# Shaping a nanobody against a sensory rhodopsin transducer

The target is a sensory rhodopsin transducer from the Terrabacteria group of bacteria, possibly just one domain of it. Its binding site spans several strands and a neighbouring loop, mixing hydrophobic side chains with charged ones.

Target sequence: MPEGHGHRVWIIPDGYIPSTSSDAIGPSGYISHESLCILNDGTEPAHCTLDIFFEDREPIKGIKFTVDAERSLHLRLDKLTADDGSPLIPRDTCYSLRITSDRNIVVQHSRLDVTQPNEALFTTIAYHAD

Starting nanobody, 113 residues long: QVQLQESGGGLVQAGGSLRLSCAASGNISRFLYMGWYRQAPGKEREFVAAIIGETYTNYADSVKGRFTISRDNAKNTVYLQMNSLKPEDTAVYYCASDGTDYWGQGTQVTVSS

Here is the predicted structure of the unmutated complex.
């Protein structure tokens, strides 16, 4: 297939990383987190940009990354670190994501919430805006 | 399964430069985040610099303008170029991936006055 499946502009409106308050770890041994999962099934590298939008502060724009041809990429959003050593995306804070790409990709978002013993997981395919 | 190994530390006079390297045993292109932390004796480990993706960099205020982080995914390596070193930069420097999931063993940097 000369061009990959998917689209070039993707939106995830509802991002939220639940608090790990005092290093809380659920029965699974994981902490609460969100993941961004991307497939490039095309034959060319996809050069991507991640933009992060908030309710009450300026967006963080211009995080560049590449999903190689015929590869997947799984990104932990809770692992991103700001210049003071704190999370780039604060916990217990609503945010939205925009991913743009120069090639077709497919984008999925998921959340694991271990703030309760039953541990809640959900996932969705992102909204494509093109 | 990912192992990180720092190198390039040593003794240097104030005003001097060092380049730290962090070699990975696995393919580091899979990690959105790569970073450097340091720990001075009797102090807590503190954030120094991070690279998110390919070009988005964050630096602690104490090192801005003096330190530069970069990555070369083809060589499975992250670098910290440290210029205009000060005695307060003396610490063990640690490389980390995926925030704090994987750590190296550290490399000593000592800056004499």
């Amino acid at each position: 297939m000369p061009e990959g499946h998917g689209h070039r502009v993707w939106i995830i409106p509802d991002g939220y990383i639940p608090s790990t308050s005092s290093d809380a770890i659920g029965p699974s041994g994981y902490i609460s987190h969100e993941s961004l999962c991307i497939l490039n099934d095309g034959t060319e590298p996809a050069h991507c940009t991640l933009d992060i939008f908030f309710e009450d502060r300026e967006p963080i724009k211009g995080i560049k990354f590449t999903v190689d041809a015929e590869r997947s990429l799984h990104l932990r959003l809770d692992k991103l670190t700001a210049d003071d050593g704190s999370p780039l995306i604060p916990r217990d804070t609503c945010y939205s994501l925009r991913i743009t790409s120069d090639r077709n990709i497919v984008v999925q978002h998921s959340r694991l919430d271990v703030t309760q013993p039953n541990e809640a997981l959900f996932t969705t395919i992102a909204y494509h805006a093109d | 399964q990912v192992q990180l190994q720092e190198s390039g530390g040593g003794l240097v006079q104030a005003g001097g430069s060092l380049r730290l390297s962090c070699a990975a045993s696995g393919n580091i292109s899979r990690f959105l985040y790569m970073g450097w932390y340091r720990q001075a004796p009797g102090k807590e480990r503190e954030f120094v610099a991070a690279i998110i993706g390919e070009t988005y960099t964050n630096y602690a205020d104490s090192v801005k303008g003096r330190f530069t982080i970069s990555r070369d995914n083809a060589k499975n390596t992250v670098y910290l170029q440290m210029n205009s070193l000060k005695p307060e930069d003396t610490a063990v420097y640690y490389c980390a991936s995926d925030g704090t999931d994987y750590w190296g063993q550290g490399t000593q940097v000592t800056v004499s006055s």

Residues are numbered sequentially along each chain, not by an antibody scheme, and CDR1, CDR2 and CDR3 are the nanobody's binding loops. Every structure and binding outcome here is a computer prediction rather than a measurement. In each round, a script makes one or two swaps in the parent sequence, meaning the best design so far.

## CDR2 and the strand around target Ile63

Take the variant with tyrosine 56 to leucine and aspartate 101 to serine: does predicted binding drop? Yes, it drops sharply. In the parent sequence, Tyr56 in CDR2 rests against target Ile60 and Ile63, while Asp101 in CDR3 forms a salt bridge with target Lys79. The variant cannot be placed reliably on the target, so there are no new contacts to read, and the blame cannot be divided between the swaps.

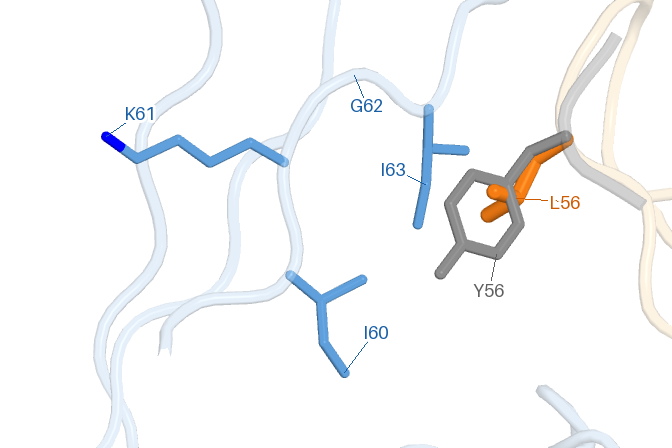
Tyrosine 56 to leucine, overlaid on the parent's pose, with the old side chain gray, the new one orange and target Ile60 through Ile63 blue. Each close-up shows one of several predicted models, with close polar atoms joined by dashes; a bond that most other predictions lack is treated as absent in the text.

Does tyrosine 56 to glutamate make the nanobody bind better? No, it is predicted to bind far worse. Again, no dependable pose emerges. A likely reason is that an aromatic ring can cover target Ile60 and Ile63, whereas a charged carboxylate prefers water. The starting design remains the parent sequence.

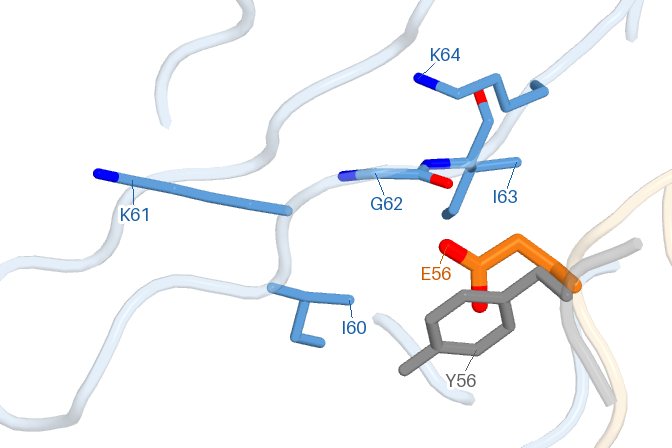
Tyrosine 56 to glutamate, overlaid on the parent's pose beside target Ile60 through Lys64.

Will the target be bound less tightly after threonine 55 to aspartate? No, more tightly, according to the prediction. Thr55 in CDR2 only grazes target Lys64, but Asp55 forms a salt bridge with it. Pairing opposite charges plausibly explains the gain, and Asp55 joins the parent sequence.

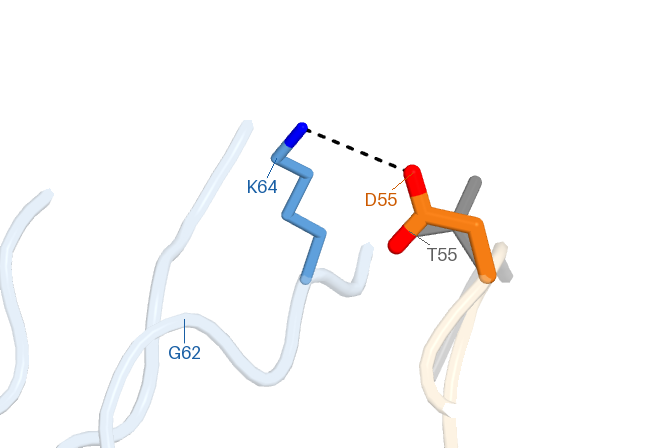
Threonine 55 to aspartate, with target Gly62 and Lys64.

## Target Lys79 and the loop beyond it

Consider isoleucine 28 to phenylalanine together with tyrosine 33 to glutamine, both in CDR1: does computed binding fall? No, it climbs. Tyr33 leans on target Thr81, whereas Gln33 lies against Leu80 and Thr81 and hydrogen bonds to the Thr81 side chain and the backbone of Lys79 and Thr81. A flexible amide suits such exposed backbone groups.

Elsewhere, binder Glu54 loses touch with target Phe65. Position 28 makes no lasting contact before or after, so glutamine looks the likelier contributor, though this round alone cannot separate them. Both swaps are carried forward.

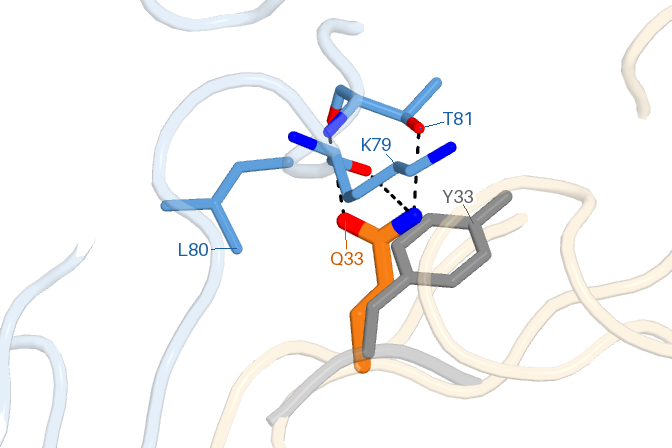
Tyrosine 33 to glutamine, with target Lys79, Leu80 and Thr81.

Does aspartate 101 to tryptophan improve binding? No, the modelled binding is worse. Trp101 still lies against target Lys79, but the salt bridge is gone. A large neutral ring seems a poor substitute for a complementary charge, and Asp101 stays.

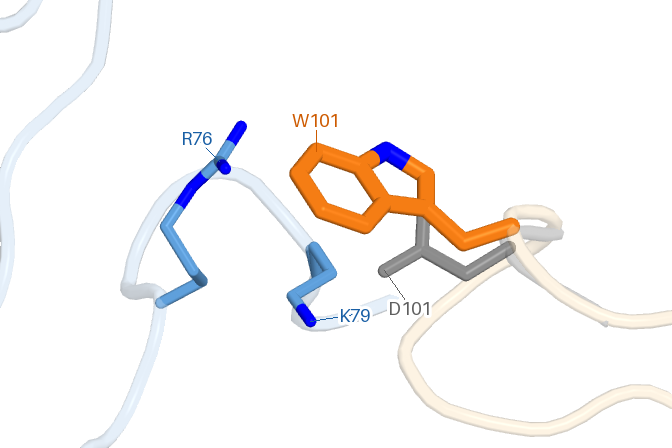
Aspartate 101 to tryptophan, with target Arg76 and Lys79.

Will the hold on the target loosen after tyrosine 59 to phenylalanine? No, it is predicted to be about equally tight. This CDR2 position hydrogen bonds to target Asp83 through its backbone in both versions, which may be why removing the hydroxyl matters little. The parent sequence keeps Tyr59.

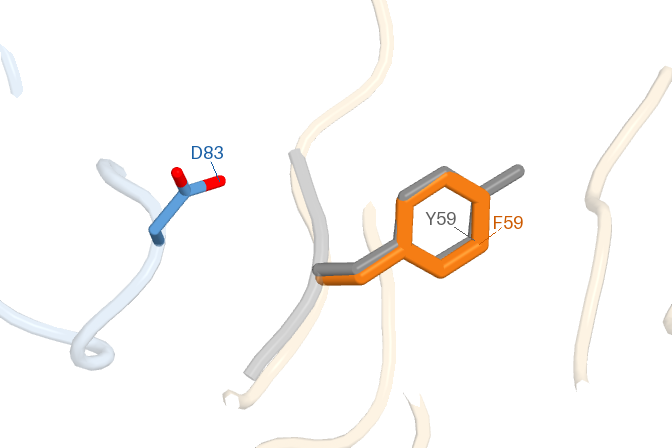
Tyrosine 59 to phenylalanine, with target Asp83.

## The hydrophobic patch and its rim

Judge the leucine 32 to phenylalanine variant: does predicted binding drop? No, it rises. Leu32 in CDR1 sits against target Phe65, Leu75 and Leu80. Phe32 keeps those partners and also reaches Ile63 and Leu73, suggesting that the ring fills this hydrophobic patch more completely.

The surroundings adjust too. Binder Arg30 gains a salt bridge with target Asp68, and binder Glu54 regains target Phe65 and bonds to the Thr66 backbone. Binder Ile52 loses target Leu80, and binder Asp55 loses its salt bridge. Phe32 enters the parent sequence.

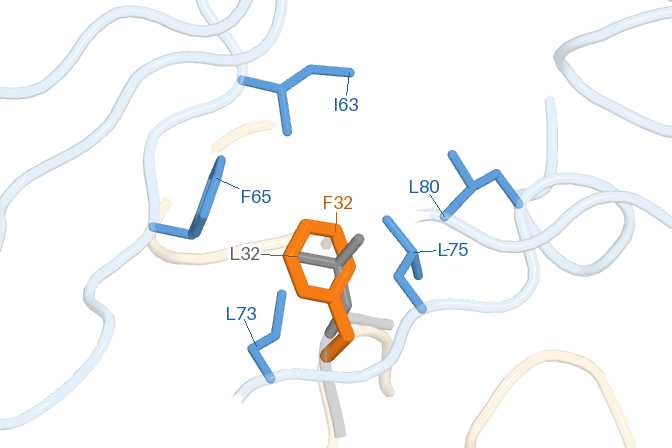
Leucine 32 to phenylalanine, with target Ile63, Phe65, Leu73, Leu75 and Leu80.

Do glutamine 33 to tyrosine and aspartate 98 to glutamate make a better binder? No, the pair is predicted to bind far worse. Tyr33 touches target Thr81 but makes none of glutamine's hydrogen bonds, while position 98 in CDR3 only brushes target Lys79 either way. Binder Phe32 slips off target Leu73, although the Asp55 salt bridge returns. The missing hydrogen bonds may contribute, but neither swap is isolated here, and neither is kept.

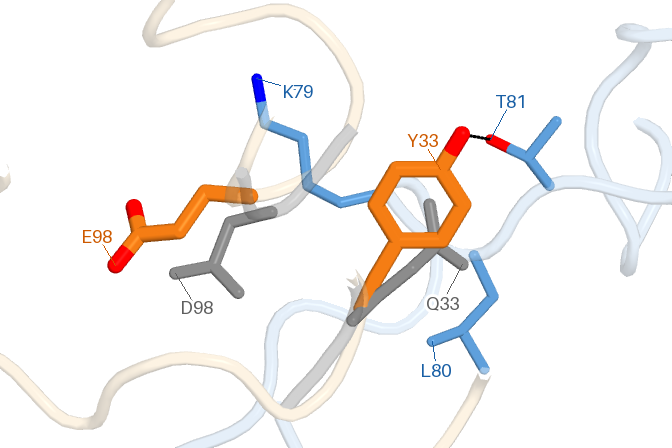
Glutamine 33 to tyrosine and aspartate 98 to glutamate, with target Lys79, Leu80 and Thr81.

Will the target be held less tightly after glutamine 33 to leucine? Yes, much less tightly in the prediction. Leucine is close to glutamine in size, but its side chain cannot hydrogen bond, and it merely skims target Lys79, Leu80 and Thr81. This rim appears to need a polar partner, so the parent's Gln33 is the better match.

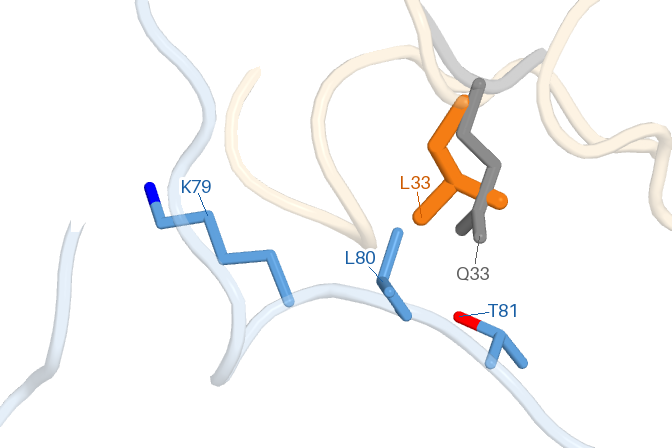
Glutamine 33 to leucine, with target Lys79, Leu80 and Thr81.

Now take isoleucine 52 to tryptophan: does computed binding fall? Yes, steeply. Ile52 in CDR2 nestles against target Ile63, and with tryptophan there is no trustworthy pose. The bulky double ring may not fit, though no new contacts are available to confirm that. Ile52 stays.

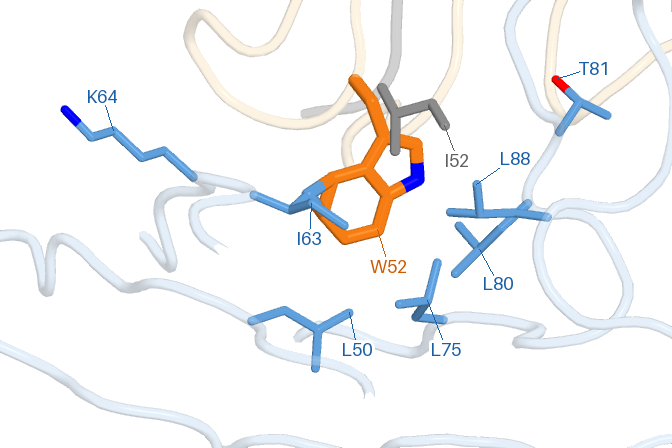
Isoleucine 52 to tryptophan, with target residues including Ile63, Leu75, Leu80 and Leu88.

Does glutamine 33 to threonine strengthen binding? No, predicted binding stays about the same. Thr33 keeps the hydrogen bond to the backbone of target Lys79 and gives up glutamine's other contacts. Binder Ser29 now bonds to the backbone of target His74, and binder Phe47 and Ala50 meet target Asp84 and Thr81, respectively.

Those gains may offset the losses, which include the salt bridges from binder Arg30 and Lys64 and the contact between binder Phe32 and target Leu73. The parent sequence retains Gln33.

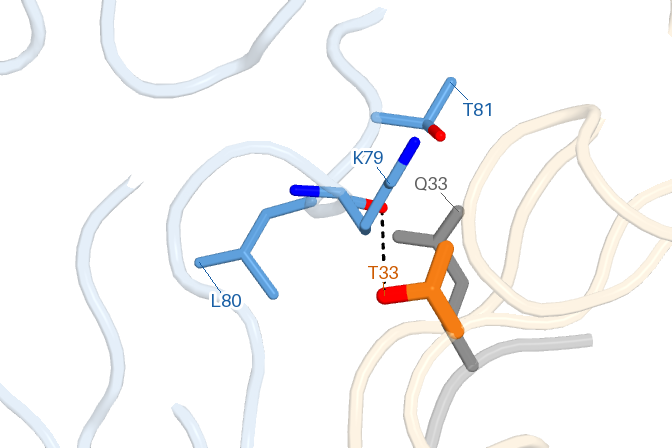
Glutamine 33 to threonine, with target Lys79, Leu80 and Thr81.

Will binding be looser after phenylalanine 32 to tryptophan? Yes, it is expected to be looser. Trp32 keeps most of the target's hydrophobic patch but trades Ile63 for Leu50. Binder Ile52 regains target Leu80 and the Asp55 salt bridge reappears, yet that is not enough. Shape seems to matter more than sheer bulk, and Phe32 remains.

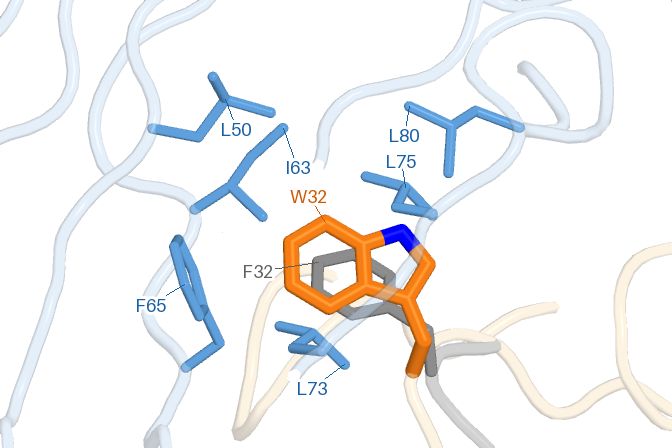
Phenylalanine 32 to tryptophan, with target Leu50, Ile63, Phe65, Leu73, Leu75 and Leu80.

Weigh phenylalanine 32 to isoleucine combined with aspartate 101 to phenylalanine: does modelled binding drop? Yes, it drops. The smaller Ile32 no longer reaches target Ile63 or Leu80, and Phe101 touches target Lys79 without pairing with its charge. Binder Glu54 also loses target Phe65 and the Thr66 backbone, while binder Ile52 picks up target Leu80. Either swap could be responsible, and both are discarded.

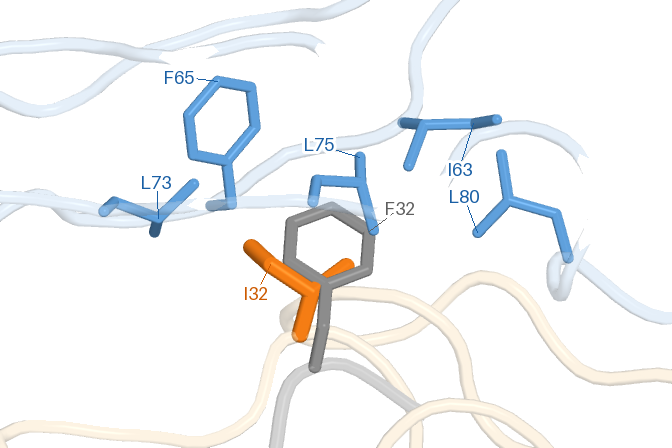
Phenylalanine 32 to isoleucine, with target Ile63, Phe65, Leu73, Leu75 and Leu80.

## The strand and loop flanking the patch

Does aspartate 55 to glutamate help the nanobody bind? No, computed binding is about level. In the current parent sequence, Asp55 makes only glancing contact with target Lys64, and the longer Glu55 forms a salt bridge with it. Perhaps a nearby negative charge matters more than that exact pairing. Asp55 is retained.

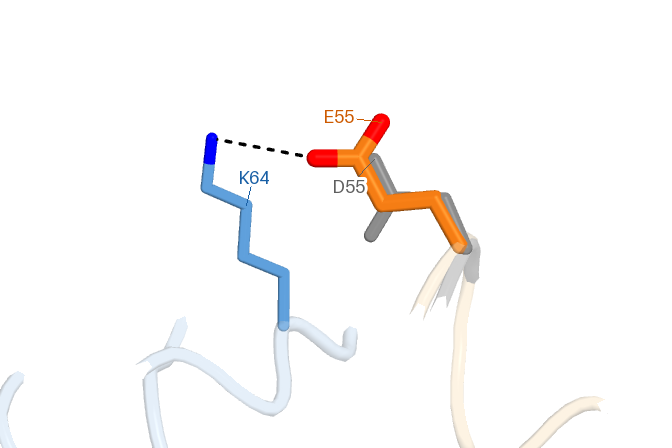
Aspartate 55 to glutamate, with target Lys64.

Will the target be bound less tightly after tyrosine 59 to arginine? No, about as tightly, by prediction. Both residues hardly reach target Asp83, and arginine forms no salt bridge with it. The side chain seems to lie outside the working interface, and the parent sequence is unchanged.

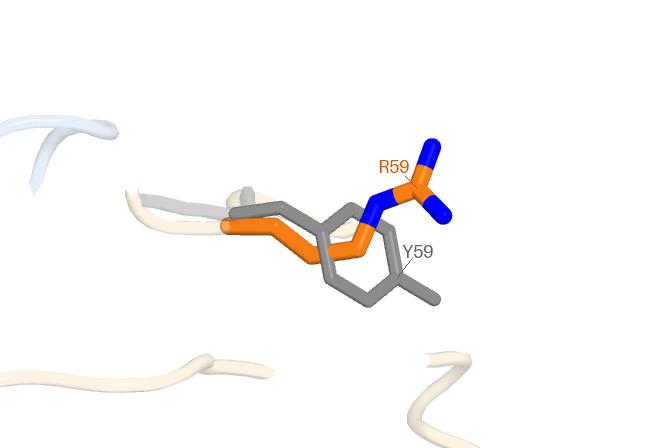
Tyrosine 59 to arginine, with no target residue near enough to draw.

Consider glutamine 33 to tyrosine on its own: does predicted binding decline? Yes, it declines. Tyr33 contacts target Leu80 and hydrogen bonds to Thr81, but misses the backbone of Lys79 and Thr81. Binder Asp98 gains a salt bridge with target Lys79 as Asp101 sits less snugly against it. Binder Arg30 and Phe32 lose target Asp68 and Leu73, respectively.

Gln33 stays, and this reversal supports its part in the earlier gain. The decline is also milder than with Glu98 alongside, suggesting that Glu98 adds harm of its own.

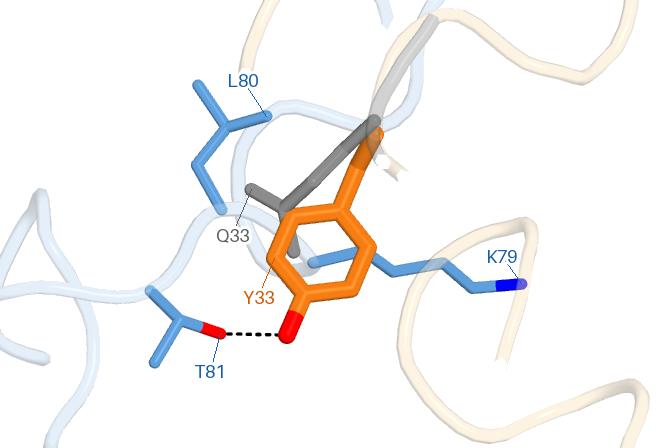
Glutamine 33 to tyrosine, with target Lys79, Leu80 and Thr81.

Does asparagine 58 to phenylalanine give better binding? No, the prediction is worse. At this CDR2 position, the ring keeps target Ala82 and Asp83 and reaches Leu88, but sacrifices a hydrogen bond to the Thr81 backbone. Binder Gln33 loses its bond to the target Lys79 backbone, and both it and Phe47 stop resting on target Thr81, though the Asp55 salt bridge returns. Extra hydrophobic contact apparently cannot repay the disturbed hydrogen bonds. Asn58 stays.

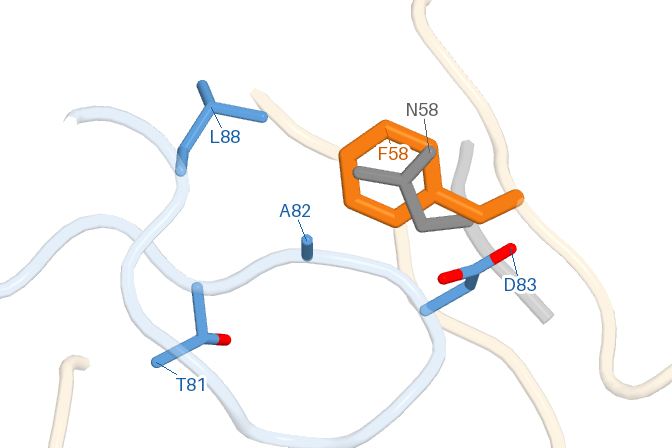
Asparagine 58 to phenylalanine, with target Thr81, Ala82, Asp83 and Leu88.

Will the grip weaken after tyrosine 56 to valine? Yes, it is modelled as weaker. Val56 still meets target Ile63 but falls short of Ile60. Binder Glu54 loses its bond to the backbone of target Thr66, while binder Arg30 gains contact with that residue. Hydrophobic character alone seems insufficient without the ring's reach, and Tyr56 is kept.

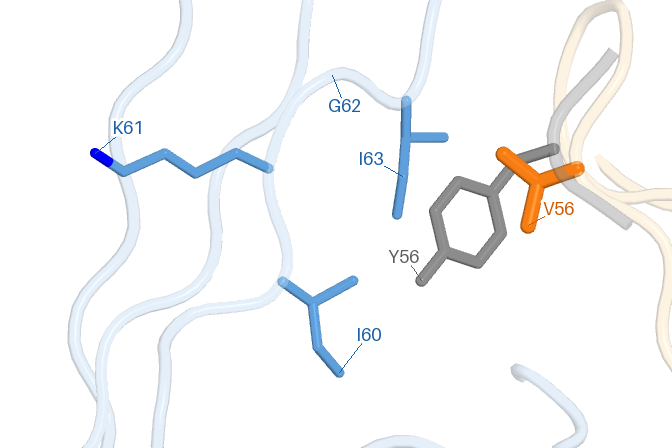
Tyrosine 56 to valine, with target Ile60 through Ile63.

## The interface as a whole

The best design carries isoleucine 28 to phenylalanine, leucine 32 to phenylalanine, tyrosine 33 to glutamine and threonine 55 to aspartate. It is predicted to bind far better than the start, with a confidently modelled interface.

Final sequence: QVQLQESGGGLVQAGGSLRLSCAASGNFSRFFQMGWYRQAPGKEREFVAAIIGEDYTNYADSVKGRFTISRDNAKNTVYLQMNSLKPEDTAVYYCASDGTDYWGQGTQVTVSS

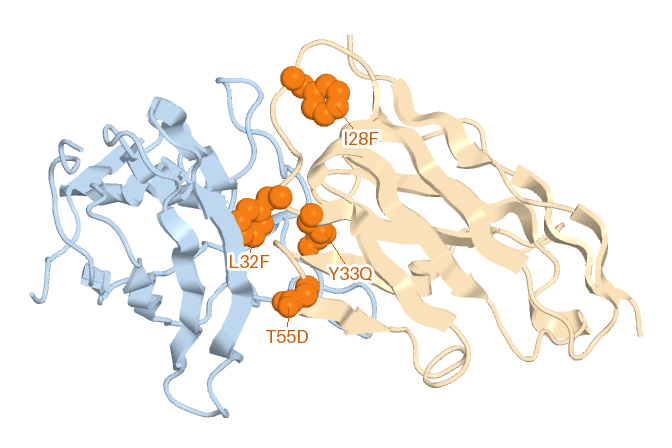
The final complex, with the target pale blue, the binder pale orange and the side chains that differ from the start as orange spheres.

The predictions favor a closely fitted hydrophobic centre. That means phenylalanine at binder position 32 for the patch around target Phe65 and Leu75, isoleucine at 52 against target Ile63, and tyrosine at 56 spanning target Ile60 and Ile63.

Around that centre, they favor hydrogen bonds to the target's backbone and complementary charges. Glutamine serves at binder position 33, with threonine about as good, and asparagine serves at 58. Either acidic residue suits 55 near target Lys64, and aspartate suits 101 opposite target Lys79. Binder Arg30, Phe47, Glu54 and Lys64 also make contacts, but no swap tests them. Position 59 tolerates both changes tried, and Phe28 has no demonstrated role.

The swaps to avoid, by these predictions, are tryptophan at 32 or 52, a small or acidic residue at 56, and replacements at 33, 58 or 101 that give up backbone hydrogen bonds or a salt bridge for a more hydrophobic side chain.